Student: What chemical problem does this site pose?

Tutor: It mixes greasy side chains with charges of both signs, so a binder must cover the former without stranding the latter. The target is a Mesorhizobium HTH araC/xylS-type domain-containing protein. All structures and outcomes here are computed predictions, not measurements.

Student: Here are the starting sequences.

Target: MQMAIGEAHKLDEAGSRRVGESLIQLVNGLIQAKPMAPEFRRSPLEALRERIVAYIDANLARSSLSAEDIARHMGCSRRYLHRAFEGEGATLERFVWHRRLERSKEELLSPARASASISEIAFAWRINSSAHFSRAFKSRYDVAPRELRERLRAVVH

Binder: SADELEERLERLERQEKRLVKQIRAVYKKIKATERRIRRLKSSSSSSSSSSKALAKAKAKLAALAKQYRELAHKFIDVIAQQRAVARALA

Computed backbone of the complex, before any changes:
Amino acid sequence: MQMAIGEAHKLDEAGSRRVGESLIQLVNGLIQAKPMAPEFRRSPLEALRERIVAYIDANLARSSLSAEDIARHMGCSRRYLHRAFEGEGATLERFVWHRRLERSKEELLSPARASASISEIAFAWRINSSAHFSRAFKSRYDVAPRELRERLRAVVH
Amino acid sequence: SADELEERLERLERQEKRLVKQIRAVYKKIKATERRIRRLKSSSSSSSSSSKALAKAKAKLAALAKQYRELAHKFIDVIAQQRAVARALA
Repeated sequence: MQMAIGEAHKLDEAGSRRVGESLIQLVNGLIQAKPMAPEFRRSPLEALRERIVAYIDANLARSSLSAEDIARHMGCSRRYLHRAFEGEGATLERFVWHRRLERSKEELLSPARASASISEIAFAWRINSSAHFSRAFKSRYDVAPRELRERLRAVVH
Repeated sequence: SADELEERLERLERQEKRLVKQIRAVYKKIKATERRIRRLKSSSSSSSSSSKALAKAKAKLAALAKQYRELAHKFIDVIAQQRAVARALA
């Protein structure tokens, strides 16, 4: 996407500005803009952030997931990666940690995973300390993961 | 006040009982659907209608598993609230 329809005539003003960034923004906005409201226009950082979140979610169980790995796959610097992510209210590393903890909770709640140990579930999401996992889980959800599992098992049996 | 906390605890206990019934009901349907899937796989099911029945049962299992997880999330939340109220009453 190289040229925005509505803003193409402004290319000659490029002498004092970053024309490439403006054109990418306008093209992305026009391609994505099907509705009546301006809130559907997206900046290049917002578009990049959506790609970053999708990549994180698809690779969350991989031990190699890191800021370096993400930046490489996004084709950007680590500094630009973190800038794109600052709008989430947490660092990239905290976001990944929180998503892994949430996925571990979802696994504990899954009837298909009833036979997996607490440690196996935590490790599947790259949480390598059972003690750290249990403390973080209880701190966030106000119930220990073992207790949660035992109470659900009692309900169904 | 202590009276308000006790009333809240009673409401939470009623909520828990309703959730327990709902979780048991969904769990029974999950187990029945799992048995149906096993039966469909163990028959010589190369026909188009057998393949459709298996796909439908798998879709039903996925929907039931989602319902179970949603109820389980509510169950955790109710337990956490009960504990907070119990601590405040102590």

How do they meet?

Tutor: The binder's first helix lies against target Val155 and Val156. Its second crosses target Pro111, Leu109, Leu152 and Leu148, reaching Asp142 and Glu147. Each variant mutates the binder and is compared with the parent, the best design so far.

Student: What does Ile23→Phe/Tyr27→Gly do to binding?

Tutor: It greatly weakens predicted binding, leaving no reliable pose. In the first helix, Ile23 rests on target Val155 and Tyr27 on Val156. Phenylalanine may crowd the fit, while glycine removes a side chain and loosens helices; either could be responsible.

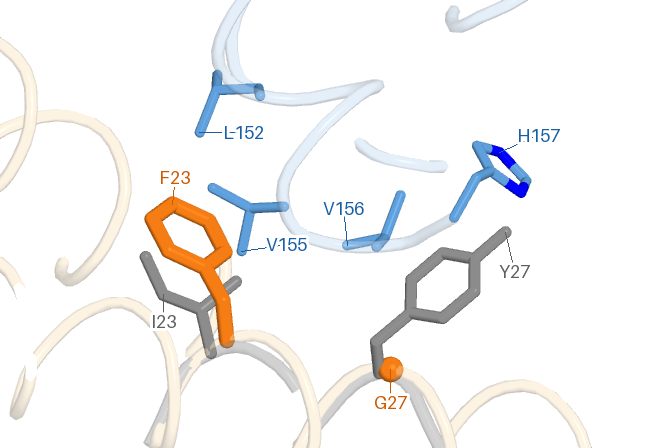
Ile23→Phe/Tyr27→Gly on the parent's pose near target Val155 and Val156, with old side chains gray, new ones orange and target residues blue. The close-ups each come from a single predicted structure, whose polar contacts are dashed; a bond that most other predictions lack is treated as absent in the text.

Student: Would Ile30→Arg/Tyr68→Val strengthen the binder's grip?

Tutor: No, predicted binding stays roughly where it is. Ile30 only grazes target Pro111, and arginine finds no steady partner. Valine gives up Tyr68's contact with Pro111 and just brushes target Glu106. The pose shifts, and new hydrogen bonds to the target's backbone may compensate. The parent stays.

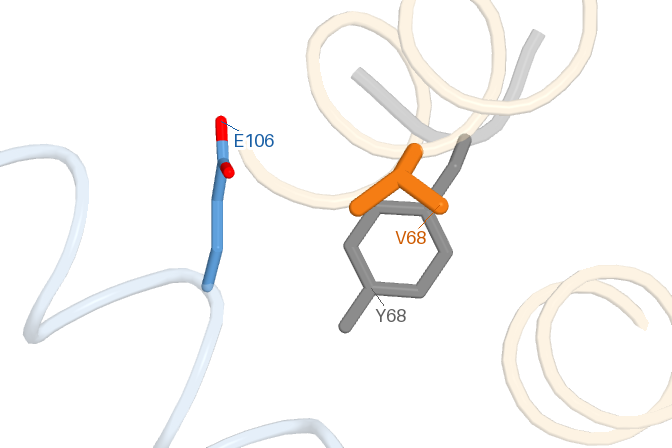
Tyr68→Val near target Glu106, with the parent laid onto the new pose.

Student: Does Tyr68→Phe/Ile79→Trp give better affinity than the parent has?

Tutor: Yes, better predicted affinity, so this becomes the parent. Both sit in the second helix. Phe68 keeps target Pro111 and adds Leu152 and Val156, a greasy pocket that plausibly suits a ring without a hydroxyl. Ile79 lies against target Arg151; tryptophan's broad face also covers Val143 and Glu147. Neither mutation can take sole credit.

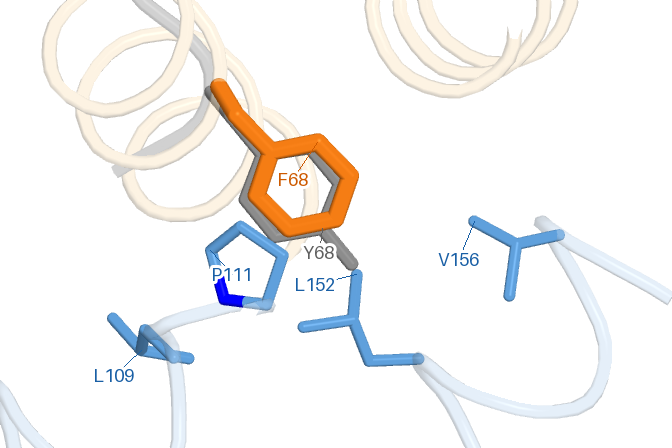
Tyr68→Phe among target Leu109, Pro111, Leu152 and Val156.

Student: Is binding lower or higher after Trp79→Asp/Arg87→Tyr?

Tutor: Far lower in the prediction, with no dependable pose. Aspartate replaces the broad ring with a small negative group near target Glu147, probably costing packing and adding repulsion. Tyrosine also removes Arg87's positive charge near target Asp142, which it only grazes in this parent.

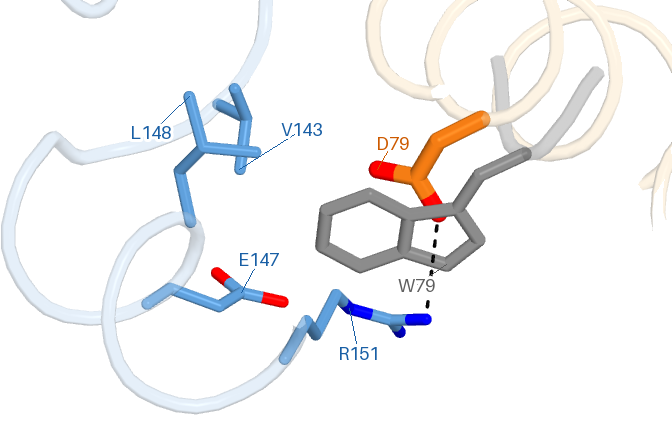
Trp79→Asp beside target Val143, Glu147, Leu148 and Arg151.

Student: What does Phe68→Val/Ile76→Tyr do to binding?

Tutor: It sharply weakens modelled binding, and the placement becomes uncertain. Valine likely underfills Phe68's pocket, while tyrosine may be too bulky where Ile76 meets target Leu148. An earlier variant tolerates Val68, so this loss cannot simply be pinned on it.

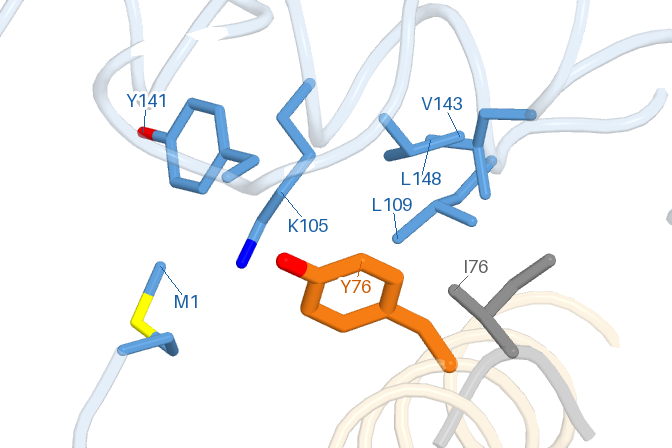
Ile76→Tyr near target Lys105, Leu109, Tyr141 and Leu148.

Student: Would Phe68→Leu/Trp79→Tyr strengthen the grip?

Tutor: No, the predicted grip is much weaker, without a trustworthy pose. Both mutations look conservative, but both shrink a side chain. Leucine may not span target Pro111, Leu152 and Val156, and tyrosine may cover less of the surface from Val143 to Arg151.

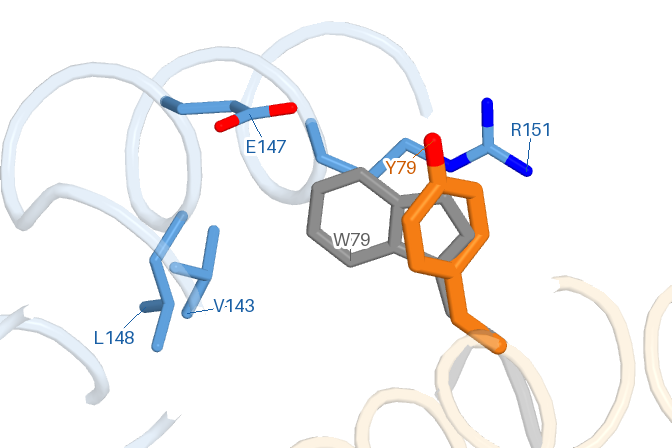
Trp79→Tyr on the parent's pose, near target Val143, Glu147 and Arg151.

Student: Does Ile23→Leu/Arg83→Tyr improve on the parent's affinity?

Tutor: No, expected affinity is far poorer, and no convincing pose emerges. Arg83 forms a salt bridge with target Asp142 and hydrogen-bonds to its backbone; neutral tyrosine cannot pair charges. That seems the likelier cause, though leucine also reshapes the contact with target Val155.

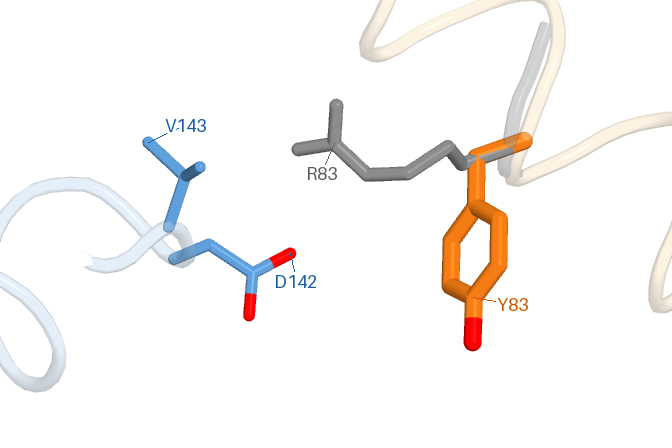
Arg83→Tyr on the parent's pose, beside target Asp142 and Val143.

Student: Is binding lower or higher after Phe68→Leu/Arg83→Ile?

Tutor: Much lower, as computed, with the pose unresolved. Leucine removes the ring beside target Pro111, and isoleucine offers target Asp142 neither a charge nor a side-chain hydrogen bond. Their separate costs are unknown.

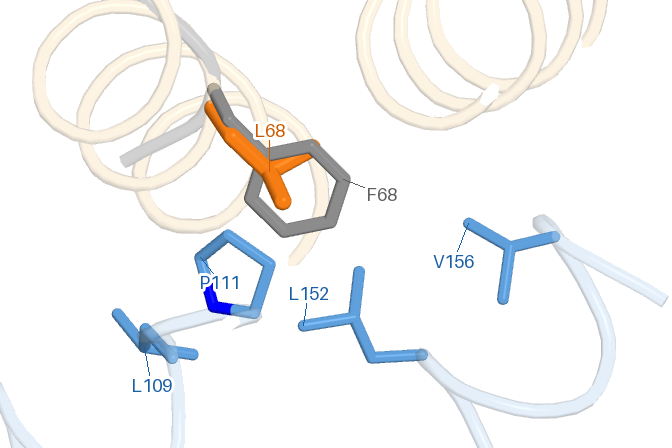
Phe68→Leu on the parent's pose, near target Pro111, Leu152 and Val156.

Student: What does Tyr27→Asn/Ala72→Pro do to binding?

Tutor: Predicted binding falls steeply, and no placement is credible. Ala72 nestles against target Leu109 and Leu152, where proline probably distorts the binder's helix. Small, polar asparagine is also an unlikely substitute for Tyr27's ring against target Val156.

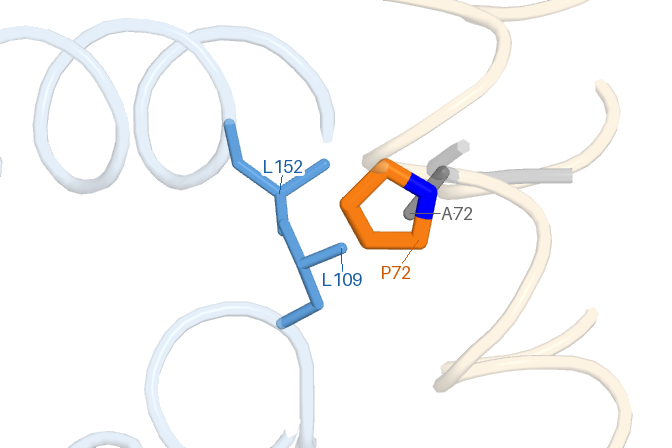
Ala72→Pro on the parent's pose, beside target Leu109 and Leu152.

Student: Would Arg69→Met/Val85→Thr strengthen the grip?

Tutor: Yes, it strengthens predicted binding and becomes the parent. Arg69 touches target Ser110 and forms a salt bridge with Glu106. Methionine gives up the bridge but lies against Glu106, Leu109 and Ser110, so a flexible nonpolar chain may fit better. Position 85 has no steady target contact either way, which points to Met69 without proving it.

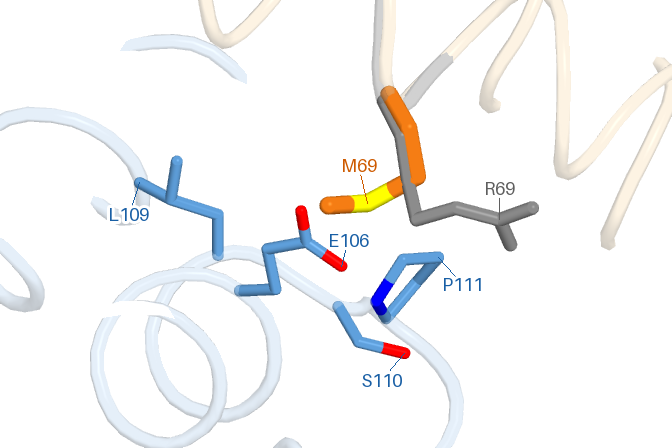
Arg69→Met near target Glu106, Leu109 and Ser110, with the earlier binder laid onto the new pose.

Student: Does Arg83→Asn/Ala84→Val give better affinity than this parent has?

Tutor: No, far poorer modelled affinity. Asparagine hydrogen-bonds to the backbone of target Asp142 but loses Arg83's salt bridge to it and contact with Val143. Binder Arg87's bridge to Asp142 goes too. Val84 merely brushes Asp142, where alanine has no steady contact. Lost charge pairing is the likely cost.

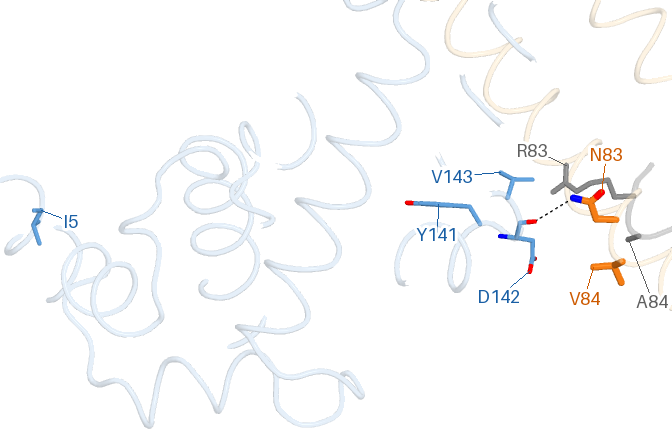
Arg83→Asn/Ala84→Val near target Tyr141, Asp142 and Val143.

Student: Is binding lower or higher after His73→Asp/Ala80→Gly?

Tutor: Lower, by prediction. His73 only skims target Lys105, Glu106 and Leu109. Aspartate gains a salt bridge with Lys105, but binder Met69 loses contact with Glu106. Gly80 grazes target Asp142, where alanine has no steady partner. Repulsion from Glu106 or a floppier helix may outweigh the new bridge.

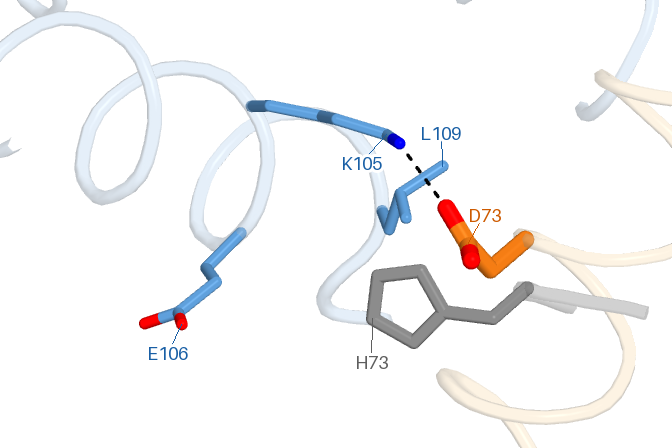
His73→Asp beside target Lys105, Glu106 and Leu109.

Student: What does Glu16→Asp/Arg24→Ile do to binding?

Tutor: Nothing notable; predicted binding holds steady, and the parent stays. Shorter aspartate loses Glu16's salt bridge with target Arg151. Isoleucine keeps Arg24's contact with target Val155 but not the hydrogen bond to its backbone. These polar links seem dispensable, or binder Ile23's new contact with target Leu152 offsets them.

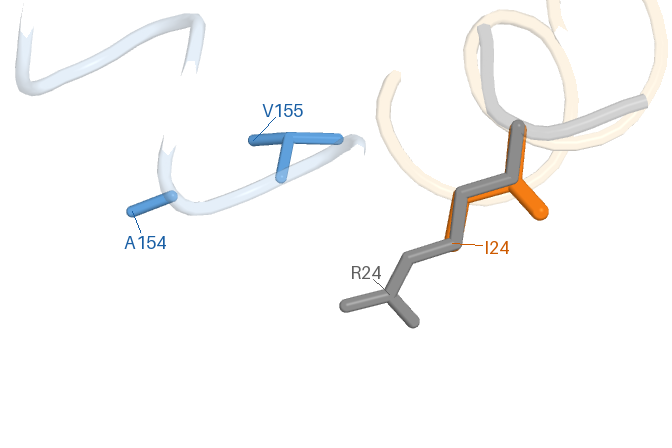
Arg24→Ile beside target Ala154 and Val155.

Student: Would Ile76→Pro/Gln82→Arg strengthen the grip?

Tutor: No, it greatly weakens the computed grip. Proline keeps target Leu148 but loses Leu109, and Arg82 drops glutamine's faint contact with target Arg151. Binder Arg83 switches from target Asp142 to Glu147, and Arg87 also lets go of Asp142. A proline-distorted helix could explain such distant changes.

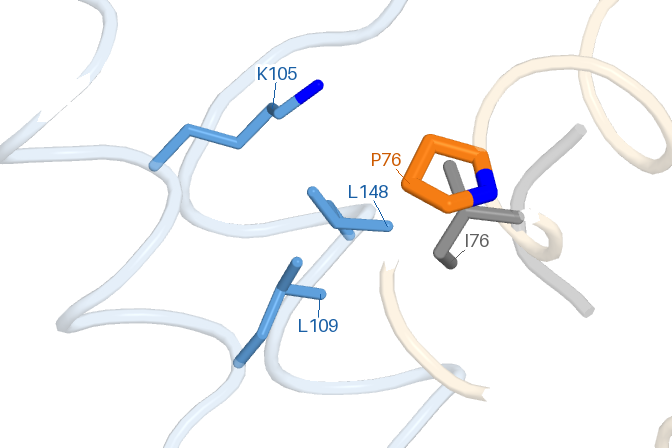
Ile76→Pro near target Lys105, Leu109 and Leu148.

Student: Does Phe68→Ile/Ala72→Leu improve on the parent's affinity?

Tutor: No, predicted affinity is much poorer. Ile68 keeps target Pro111 but loses Leu152 and Val156. Leu72, though larger than alanine, trades a snug contact with target Leu152 for glancing ones there and at Leu109 and Pro111. Moving bulk between these neighbors apparently fails to reproduce the fit.

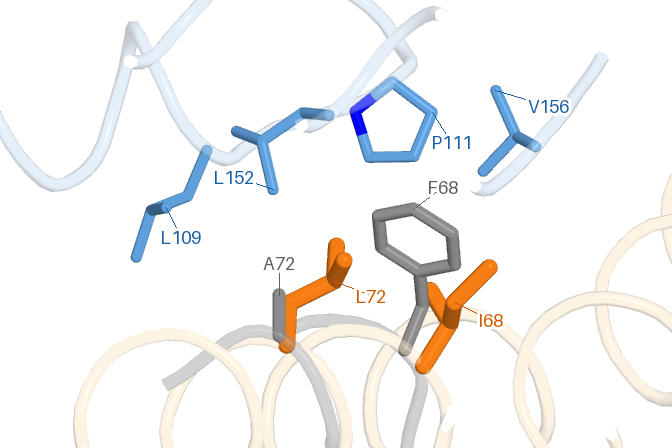
Phe68→Ile/Ala72→Leu among target Leu109, Pro111, Leu152 and Val156.

Student: Is binding lower or higher after His73→Gln/Phe75→Gln?

Tutor: Far lower in the model. Gln73 turns a faint contact with target Lys105 into a hydrogen bond. But Phe75 lies against target Arg151, Leu152 and Val155, whereas Gln75 hardly reaches Val155. The pose shifts, and binder Trp79 leaves target Val143. Losing the nonpolar ring probably dominates.

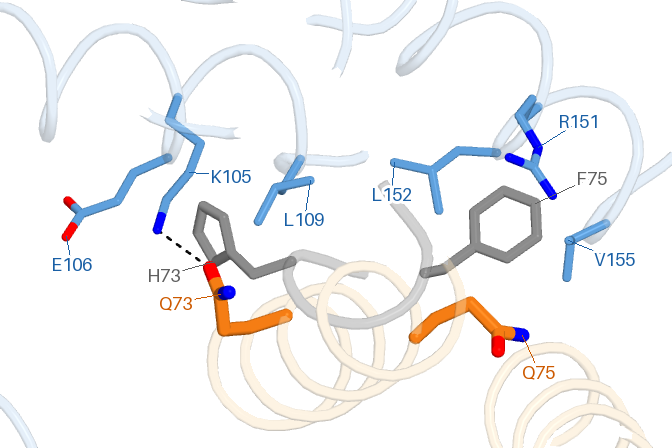
His73→Gln/Phe75→Gln near target Lys105, Arg151, Leu152 and Val155.

Student: Which design comes out best overall?

Tutor: The one carrying Tyr68→Phe/Arg69→Met/Ile79→Trp/Val85→Thr. It is predicted to bind far better than the start, with a confidently modelled interface.

Its sequence: SADELEERLERLERQEKRLVKQIRAVYKKIKATERRIRRLKSSSSSSSSSSKALAKAKAKLAALAKQFMELAHKFIDVWAQQRATARALA

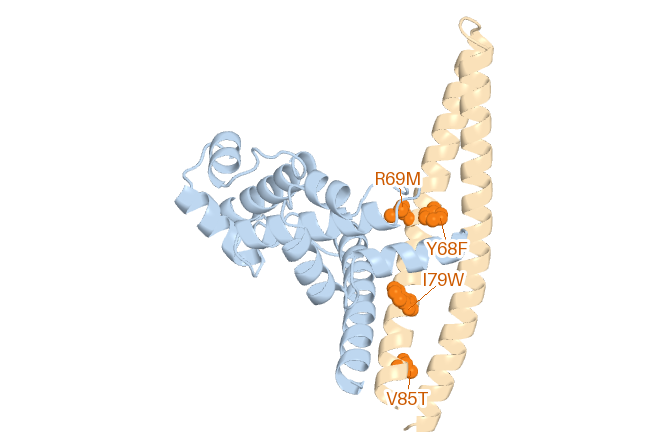
The whole final complex, with the target pale blue, the binder pale orange and side chains that differ from the start as orange spheres.

Student: So what does this target want from a binder?

Tutor: The predictions favor a closely fitted nonpolar face on the binder's second helix, though paired mutations leave individual contributions uncertain. Aromatic Phe68 and Phe75 flank target Leu152, and Trp79 spreads from target Val143 to Arg151. Small Ala72 and aliphatic Met69 and Ile76 complete the cover over target Leu109, Leu148 and Leu152. From the first helix, Val20, Ile23 and Tyr27 supply nonpolar surface for target Val155 and Val156. Positive charge is favored opposite target Asp142, from binder Arg83 and probably Arg87.

The predictions argue against shrinking those aromatics, enlarging Ala72 or Ile76, neutralizing Arg83, or putting proline or glycine into the contact helices. Nor do they reward every polar bond: variants that add one to target Lys105 still fare worse, while the bridge to target Glu106 can give way to nonpolar contact.